Recognition of a MoaD/ThiS family protein by an antibody Fv

The target was a MoaD/ThiS family protein from Sphingomonadales, possibly a single domain of it: MTDGKEARLQIELCGRLADPCGRVVEIAVPDAGLSVTAMLAALEQTHPALRQPLARGRIRACINEVVAPRDAWVAPGDLVALFPPVSGG

The starting design was an antibody Fv: VH: QVQLVQSGAEVKKPGASVKVSCKASGYIFTDSIMHWVRQAPGQGLEWVGWILISFPLTFYAQKFRGRVTMTRDTSISTAYMELSRLRSDDTAVYYCARSPIEPRRLFLFMDPWGRGTLVTVSS VL: QAVLTQPPSVSGAPGQRVTISCTGSSSNFDDEISFHWYQQLPGTAPKLLIYENNKRPSGVPDRFSGSKSGTSASLAITGLQAEDEADYYCQSLDSVLNEFVFGGGTQLTVL

The two are predicted to dock like this:
């Protein structure tokens, strides 16, 4: 039995989130997927330069072009984009 | 019956480290997240962090980053939490608690909980 | 730092209804957040009481109920019994820090 079968997930980083690591990053994730909350944890662990930007704001996730809550499921192959908060609301 | 059995009480001096264990039974250990939650005497519950067992992946509360390490050994269905550079205000009962994983779903509640491990830090 | 605010204590007589509130700041919690509740009897570990706002695990009587409005949650206990005397904690997820958060706890006294 393989513990932790893994796949790759590509994440688009929009706006200022792209400054530290570029517009697209890739992380290792379970091949069955994971929640948005766990995806964010994996992202900051593999890309530590994103820790402060992710912690500072109300980052929004879009999964397949739909805004997703933190308990939503993300699967490998999904289109994932993260957006920083915008001023002026 | 799902059970989490924790290691026994520990007494430590300031500056030392402690490693608490949590042995799981009655479910598929790798289909879970294990949380660690502490409770100082007479106080409320404080979340320390979690470990996704299958991967693994850890995530710690900001307050504990740099002092806590969570690990697991899947061959004996046991999770561990190690807290270093102990201070007297680390005196607490440390609980492990499971969040189940089902296909395409991670539950964000904790069920069951271990009975807790008292860690006392005193000079 | 995110806070879930609960009253420190509530009390009621046997047979009465009590409610326990749990309020998160709008700066750290959003309307999509689920709340979970735990009962801690004296000298024991917490036990799951209500999950995902209003669901009861098997074995929890229906006199326990939960509800949510925005970033606030409420636990209601009807038909209050002596064995309900315990500490009650709400729990949710801080959307800014991505951390699990417990409320400060509420001590229920049955008069």
């Amino acid at each position: 039995m393989t513990d932790g079968k893994e796949a790759r997930l590509q994440i688009e980083l929009c706006g200022r989130l792209a400054d530290p690591c570029g517009r697209v990053v890739e992380i290792a994730v379970p091949d069955a997927g994971l929640s948005v909350t766990a995806m964010l944890a994996a992202l900051e662990q593999t890309h530590p330069a994103l820790r402060q930007p992710l912690a500072r704001g109300r980052i929004r996730a879009c999964i397949n072009e739909v805004v997703a809550p933190r308990d939503a499921w993300v699967a490998p192959g999904d289109l994932v984009a993260l957006f920083p908060p915008v001023s002026g609301g | 019956q799902v059970q989490l059995v924790q290691s026994g009480a520990e007494v430590k001096k300031p500056g030392a480290s402690v490693k608490v264990s949590c042995k799981a039974s009655g479910y598929i250990f790798t289909d879970s997240i294990m949380h660690w939650v502490r409770q100082a005497p007479g106080q409320g519950l404080e979340w320390v962090g979690w470990i996704l067992i299958s991967f693994p992946l850890t995530f710690y509360a900001q307050k504990f980053r740099g002092r806590v390490t969570m690990t697991r050994d899947t061959s004996i269905s046991t999770a561990y939490m190690e807290l270093s550079r102990l201070r007297s205000d680390d005196t607490a009962v440390y609980y492990c608690a499971r969040s189940p994983i089902e296909p395409r779903r991670l539950f964000l509640f904790m069920d069951p909980w271990g009975r807790g491990t008292l860690v006392t830090v005193s000079s | 730092q995110a806070v879930l605010t609960q009253p420190p204590s509530v009390s009621g007589a046997p047979g009465q209804r009590v409610t326990i509130s749990c309020t998160g700041s709008s700066s750290n919690f959003d309307d999509e957040i689920s709340f979970h509740w735990y009962q801690q009897l004296p000298g024991t570990a917490p036990k799951l009481l209500i999950y995902e706002n209003n669901k009861r695990p098997s074995g929890v009587p229906d006199r326990f109920s939960g509800s949510k409005s925005g970033t606030s949650a409420s636990l209601a206990i009807t038909g209050l019994q002596a064995e309900d005397e315990a500490d009650y904690y709400c729990q949710s997820l801080d959307s800014v820090l991505n951390e699990f958060v417990f409320g400060g706890g509420t001590q229920l006294t049955v008069l």

Binder residues are marked HC (heavy chain) or LC (light chain), and unmarked residues are the target's. Numbering is sequential along each chain. Nothing was measured in a laboratory: structures and outcomes alike were computed.

At the start, HC Trp50, HC Leu57 and HC Phe59 of CDR-H2 covered the target helix around Ala41. HC Phe55 lay on Ala28, Val29 and Pro30, and HC Arg65 formed a salt bridge with Glu44. CDR-H3 reached Ser35, Asp71 and Trp73, while CDR-L3 met Thr37, Arg58 and Arg70. Each variant was built on, and compared with, the best design so far, called the reference.

Variant 1. HC S54N + LC S95T gave a predicted gain and became the reference. HC Asn54 kept the serine's backbone hydrogen bond with Gly4. LC Thr95 likewise kept a backbone bond to Arg70 but also packed against that residue. Threonine's extra methyl group may have helped, although neither substitution was tested alone.

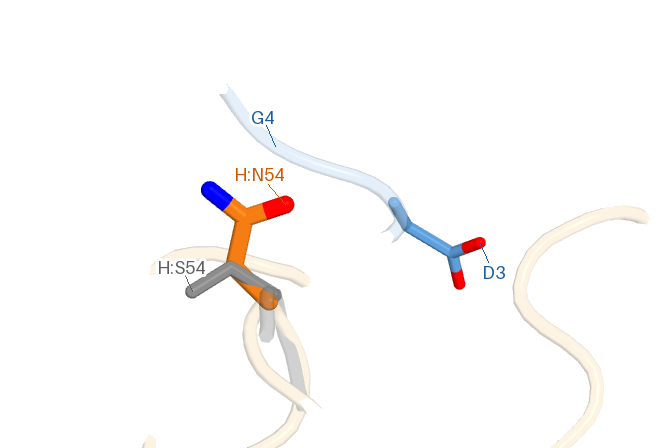
HC S54N beside Asp3 and Gly4, with the old side chain gray, the new one orange and target residues blue. Here and below, any dashes link polar atoms that lie close in one sampled model; the discussion ignores those that don't recur across predictions.

Variant 2. HC L108N + LC N98S produced a large predicted loss and was discarded. HC Leu108 had rested on Asp71, which the asparagine hardly reached. LC Asn98 had packed against Thr37 and hydrogen-bonded to its backbone, whereas the shorter serine bonded to Arg70 instead. Either lost contact could have been responsible.

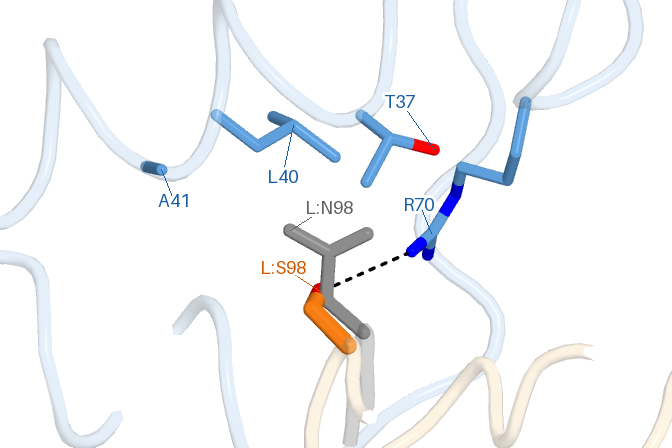
LC N98S with Thr37, Leu40, Ala41 and Arg70.

Variant 3. HC N54D + LC T95S + LC V96T came out behind in the prediction. HC Asp54 still bonded to Gly4, but placed a negative charge near Asp3. LC Ser95 gave up the packing on Arg70, and LC Thr96, like the valine, only brushed the target. Charge repulsion and lost packing were both plausible causes.

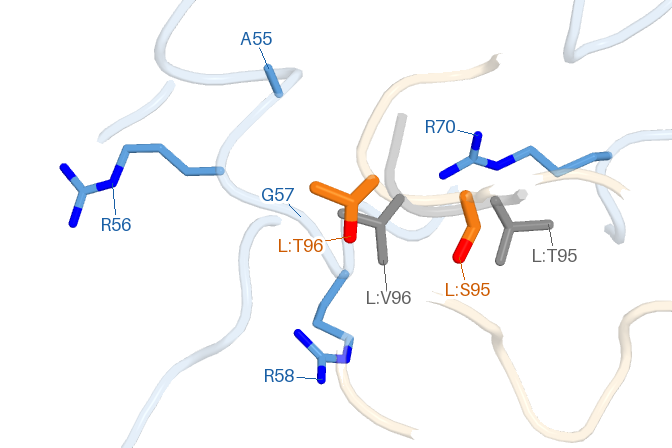
LC V96T and LC T95S with Ala55 to Arg58 and Arg70.

Variant 4. HC I53L + HC L57I + LC L97E was predicted to be deleterious. HC Leu57 had spanned Ala38, Ala41, Ala42 and Gln45, while isoleucine, which branches nearer the backbone, covered only Ala41 and Ala42. The other substituted positions had little or no target contact, suggesting that poorer helix coverage outweighed new bonding between HC Thr58 and Gln45.

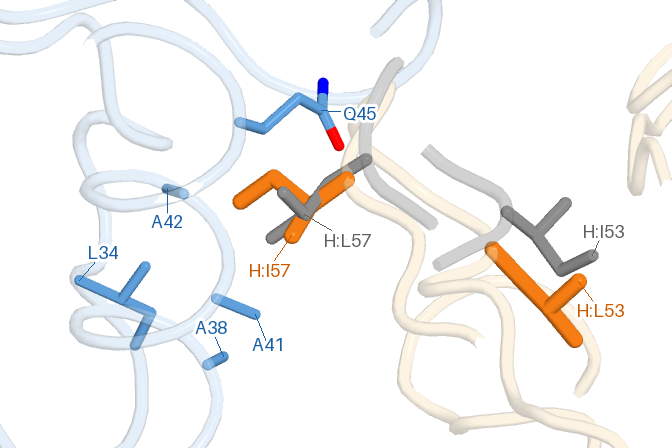
HC L57I and HC I53L with Leu34, Ala38, Ala41, Ala42 and Gln45.

Variant 5. HC I101V + HC R104M + LC V96E fell far behind in the prediction. HC Arg104 had lain against Trp73; methionine scarcely touched it, although HC Val101 now packed there. Cationic groups pair well with aromatic rings, so removing the charge may have been costly. LC Glu96 remained peripheral, its contribution unresolved.

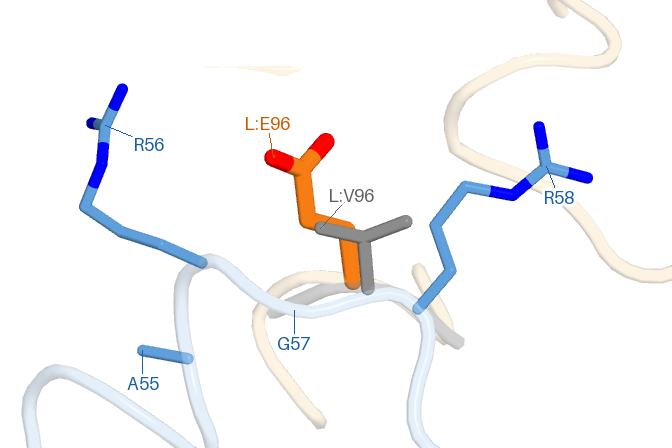
LC V96E with Ala55, Arg56, Gly57 and Arg58.

Variant 6. LC S27E + LC E32A + LC N98D brought a large predicted loss. The complex could not be modelled with confidence, so the new contacts were unknown. Of the replaced residues, only LC Asn98 had been firmly engaged, at Thr37. An aspartate side chain cannot donate a hydrogen bond as an amide does, which offered one possible explanation.

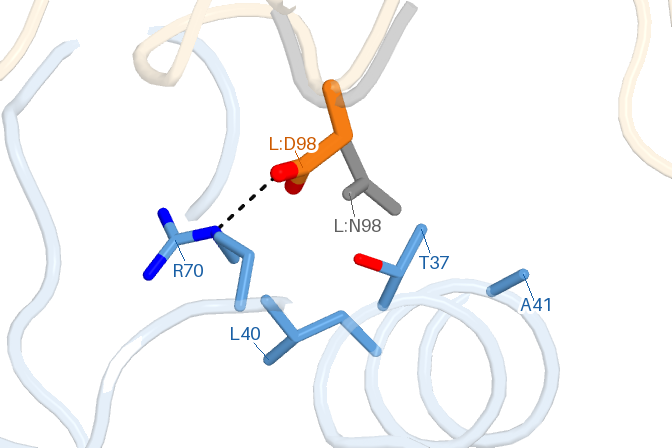
LC N98D with Thr37, Leu40, Ala41 and Arg70.

Variant 7. HC F59Y + LC I33Y + LC N98Y was predicted to be strongly deleterious. Again no reliable arrangement emerged. HC Phe59 had sat on Ala41 and LC Asn98 on Thr37, while LC Ile33 had lacked a steady partner. The bulkier tyrosines might have crowded the interface, but no contacts could confirm this.

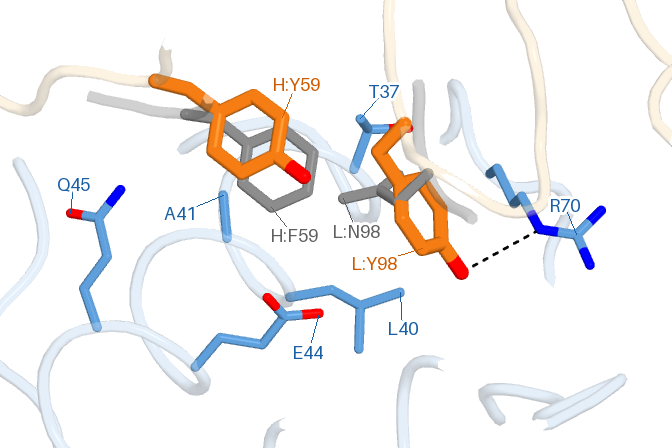
LC N98Y and HC F59Y with Thr37, Ala41, Glu44 and Arg70.

Variant 8. HC R104K + HC L106P + LC F35V came out ahead in the prediction and replaced variant 1 as the reference. HC Lys104 preserved the contact with Trp73. Where HC Leu106 had met only Ser35, proline also packed against Asp71 and Trp73, perhaps by reshaping the loop. LC position 35 stayed off the target, and LC Val96 settled onto Gly57. The broader packing was a plausible source of the gain.

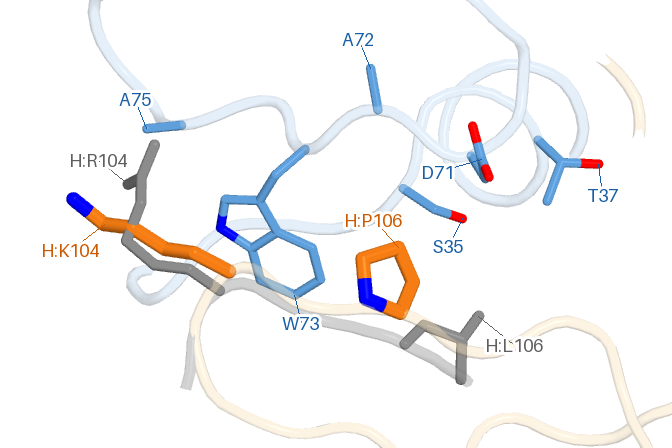
HC L106P and HC R104K with Ser35, Asp71 and Trp73.

Variant 9. HC I28T + HC K104R was predicted to be neutral, and the reference stood. HC position 28 had no steady contact in either form, and arginine rested on Trp73 as lysine had. Either long, cationic side chain apparently suited the ring.

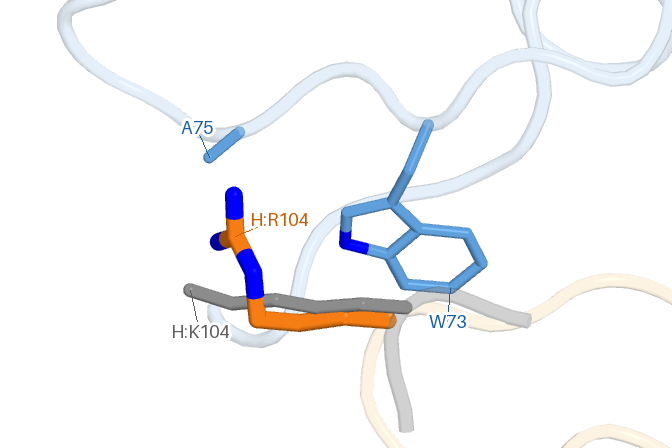
HC K104R with Trp73 and Ala75.

Variant 10. HC I101L + HC K104R + HC P106Q yielded a predicted gain and became the reference. HC Gln106 gave up proline's packing on Asp71 and Trp73, but stayed against Ser35 and added a hydrogen bond to it. HC position 101 left Trp73, while HC Arg104 maintained contact with the ring. A polar partner for Ser35 may have been worth more than the lost packing, though the glutamine was not tested alone.

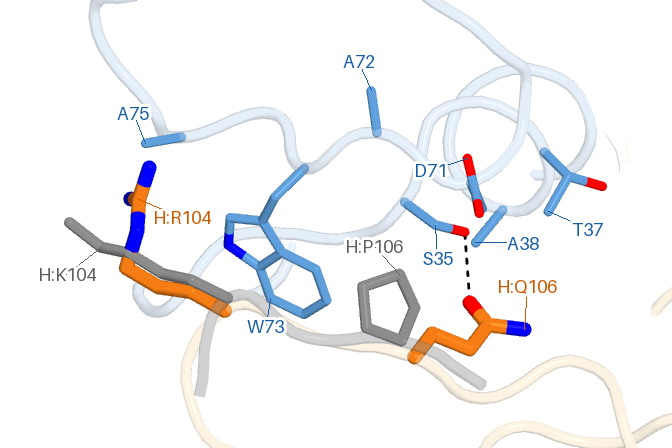
HC P106Q and HC K104R with Ser35, Asp71 and Trp73.

Variant 11. HC R105K + LC T95Y + LC V96T led to a predicted loss. LC Tyr95 retained threonine's contacts with Arg70, bonded to its backbone as well and reached Arg58. The other substitutions left their contacts unchanged. LC Ser26 lost a backbone bond to Arg58, but with several interactions gained, the contacts did not clearly explain the result.

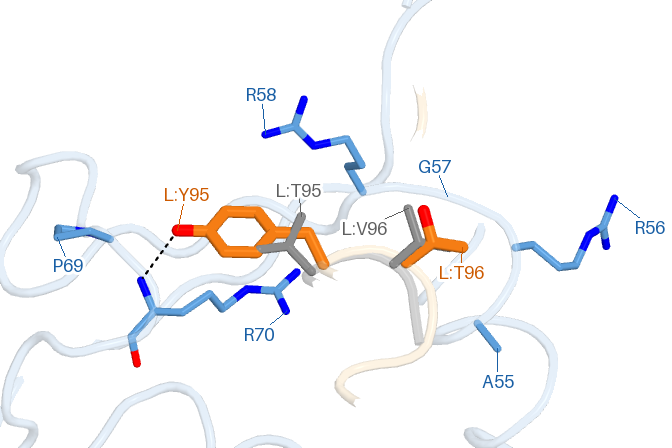
LC T95Y and LC V96T with Gly57, Arg58, Pro69 and Arg70.

Variant 12. HC Q106L + LC T95S came out far behind in the prediction. Both substitutions restored starting residues. Leucine still touched Ser35 but could not hydrogen-bond through its side chain, and serine kept the backbone bond to Arg70 without threonine's packing. The interactions gained in variants 1 and 10 therefore seemed to matter, although their shares could not be separated.

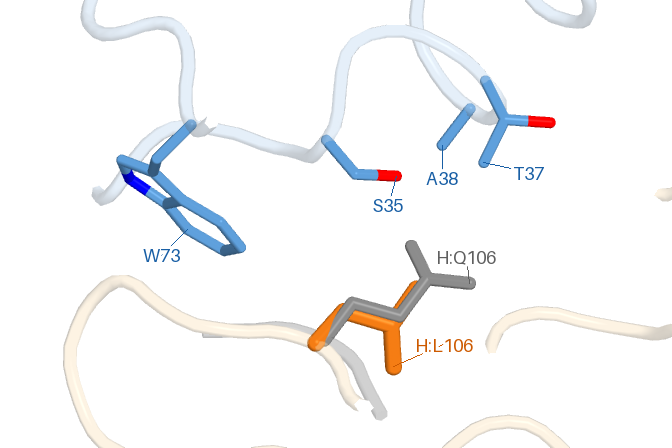
HC Q106L with Ser35, Thr37, Ala38 and Trp73.

Variant 13. HC L57Y + LC S27R + LC L97I gave a large predicted loss. HC Tyr57 reached Thr46 and the backbone of Ala28, but of leucine's helix contacts it kept only Ala42. HC Pro56 lost its backbone bond to Gln45, and HC Arg104 left Trp73. Since both LC positions were marginal, a ring too large for the helix surface was the likelier cause.

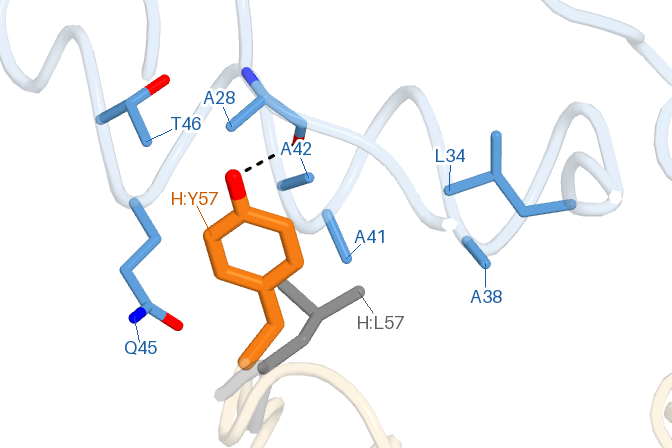
HC L57Y with Ala28, Ala38, Ala41, Ala42, Gln45 and Thr46.

Variant 14. HC N54S + HC Q106L + LC E32D was predicted to be strongly deleterious. HC Ser54 still bonded to Gly4 but lacked the packing on Asp3 that asparagine made in this reference. HC Leu106 again forfeited the bond to Ser35, and the shorter LC Asp32 only grazed Pro69, where glutamate had packed. LC Asn98 also lost contacts with Thr37 and Leu40, so the damage was probably cumulative.

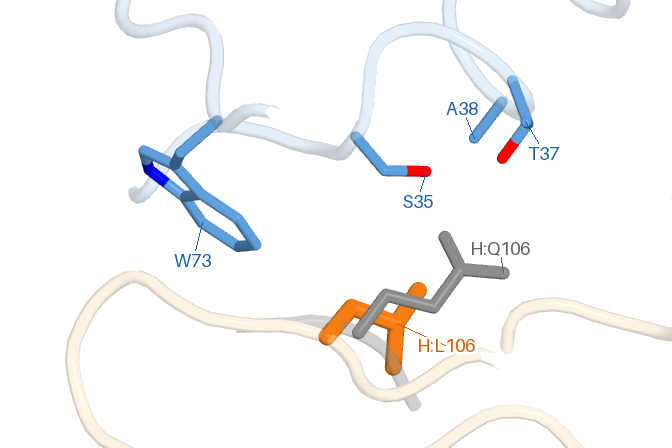
HC Q106L beside Ser35, Thr37, Ala38 and Trp73.

Variant 15. For HC N54S + HC F55V + LC E32D, the predicted loss was large. HC Phe55 had stretched across Glu6, Ala28, Val29 and Pro30, whereas valine reached only Val29 and Pro30. HC Ser54 lost Asp3 and Gly4, and LC Asp32 again fell short at Pro69. HC Leu57 also slipped off Ala38 and Ala41, suggesting that CDR-H2 had shifted as a whole.

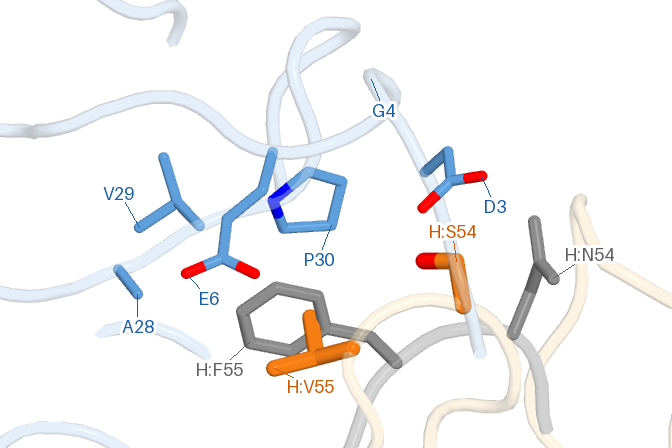
HC F55V and HC N54S with Asp3, Gly4, Glu6 and Ala28 to Pro30.

Variant 16. HC N54S + HC P103R + LC S34T finished far behind in the prediction. HC Ser54 kept none of asparagine's contacts with Asp3 and Gly4, and the other substituted positions had no steady partner before or after. Interactions with Gln45, Gly57 and Thr37 were lost elsewhere. Removing a proline may have loosened CDR-H3, but the contacts did not establish this.

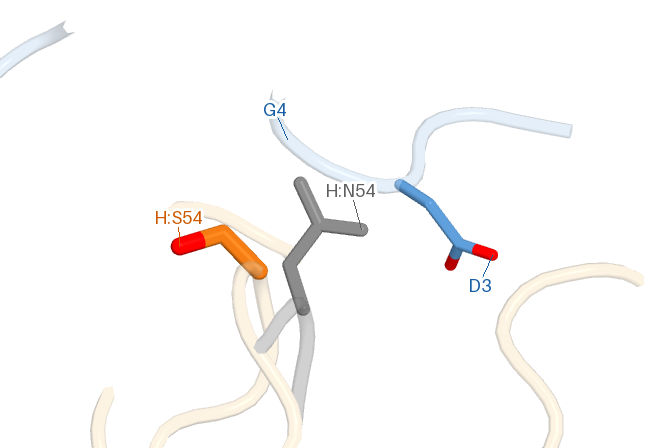
HC N54S with Asp3 and Gly4.

The best design overall was variant 10: VH: QVQLVQSGAEVKKPGASVKVSCKASGYIFTDSIMHWVRQAPGQGLEWVGWILINFPLTFYAQKFRGRVTMTRDTSISTAYMELSRLRSDDTAVYYCARSPLEPRRQFLFMDPWGRGTLVTVSS VL: QAVLTQPPSVSGAPGQRVTISCTGSSSNFDDEISVHWYQQLPGTAPKLLIYENNKRPSGVPDRFSGSKSGTSASLAITGLQAEDEADYYCQSLDTVLNEFVFGGGTQLTVL

It carried HC S54N + HC I101L + HC L106Q + LC F35V + LC S95T, with HC position 104 back at its original arginine. It came out far ahead of the start in the prediction, and its interface was modelled with confidence.

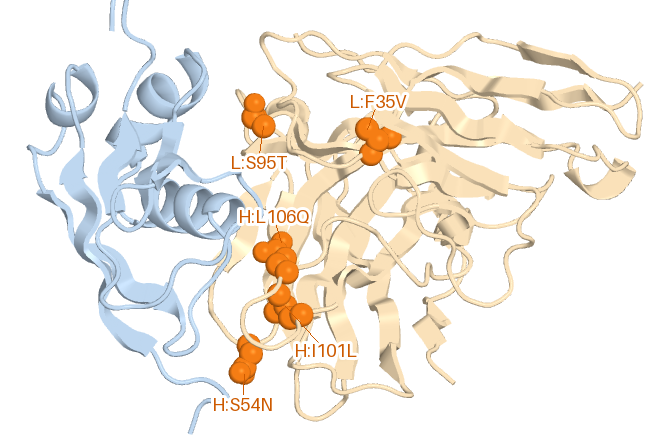
The final complex, with the target pale blue, the binder pale orange and side chains that differ from the start as orange spheres.

The predictions favored a binder with closely fitted hydrophobic residues in CDR-H2: leucine at HC 57 on the alanine-rich helix, alongside HC Trp50 and HC Phe59, and phenylalanine at HC 55 over Ala28 to Pro30. Around these they favored neutral amides able to hydrogen-bond, namely HC Asn54 at Gly4, HC Gln106 at Ser35 and LC Asn98 at Thr37. Threonine at LC 95 suited Arg70, and either arginine or lysine at HC 104 suited Trp73.

The changes to avoid were those seen in variants with predicted losses: replacing LC Asn98, altering the shape of HC Leu57, shrinking HC Phe55, making HC Leu108 polar, removing the charge at HC 104, and returning to serine at HC 54 or LC 95 or to leucine at HC 106. Because every variant combined substitutions, these preferences remained inferences, best supported where the pattern recurred, as at HC 54, HC 106 and LC 98.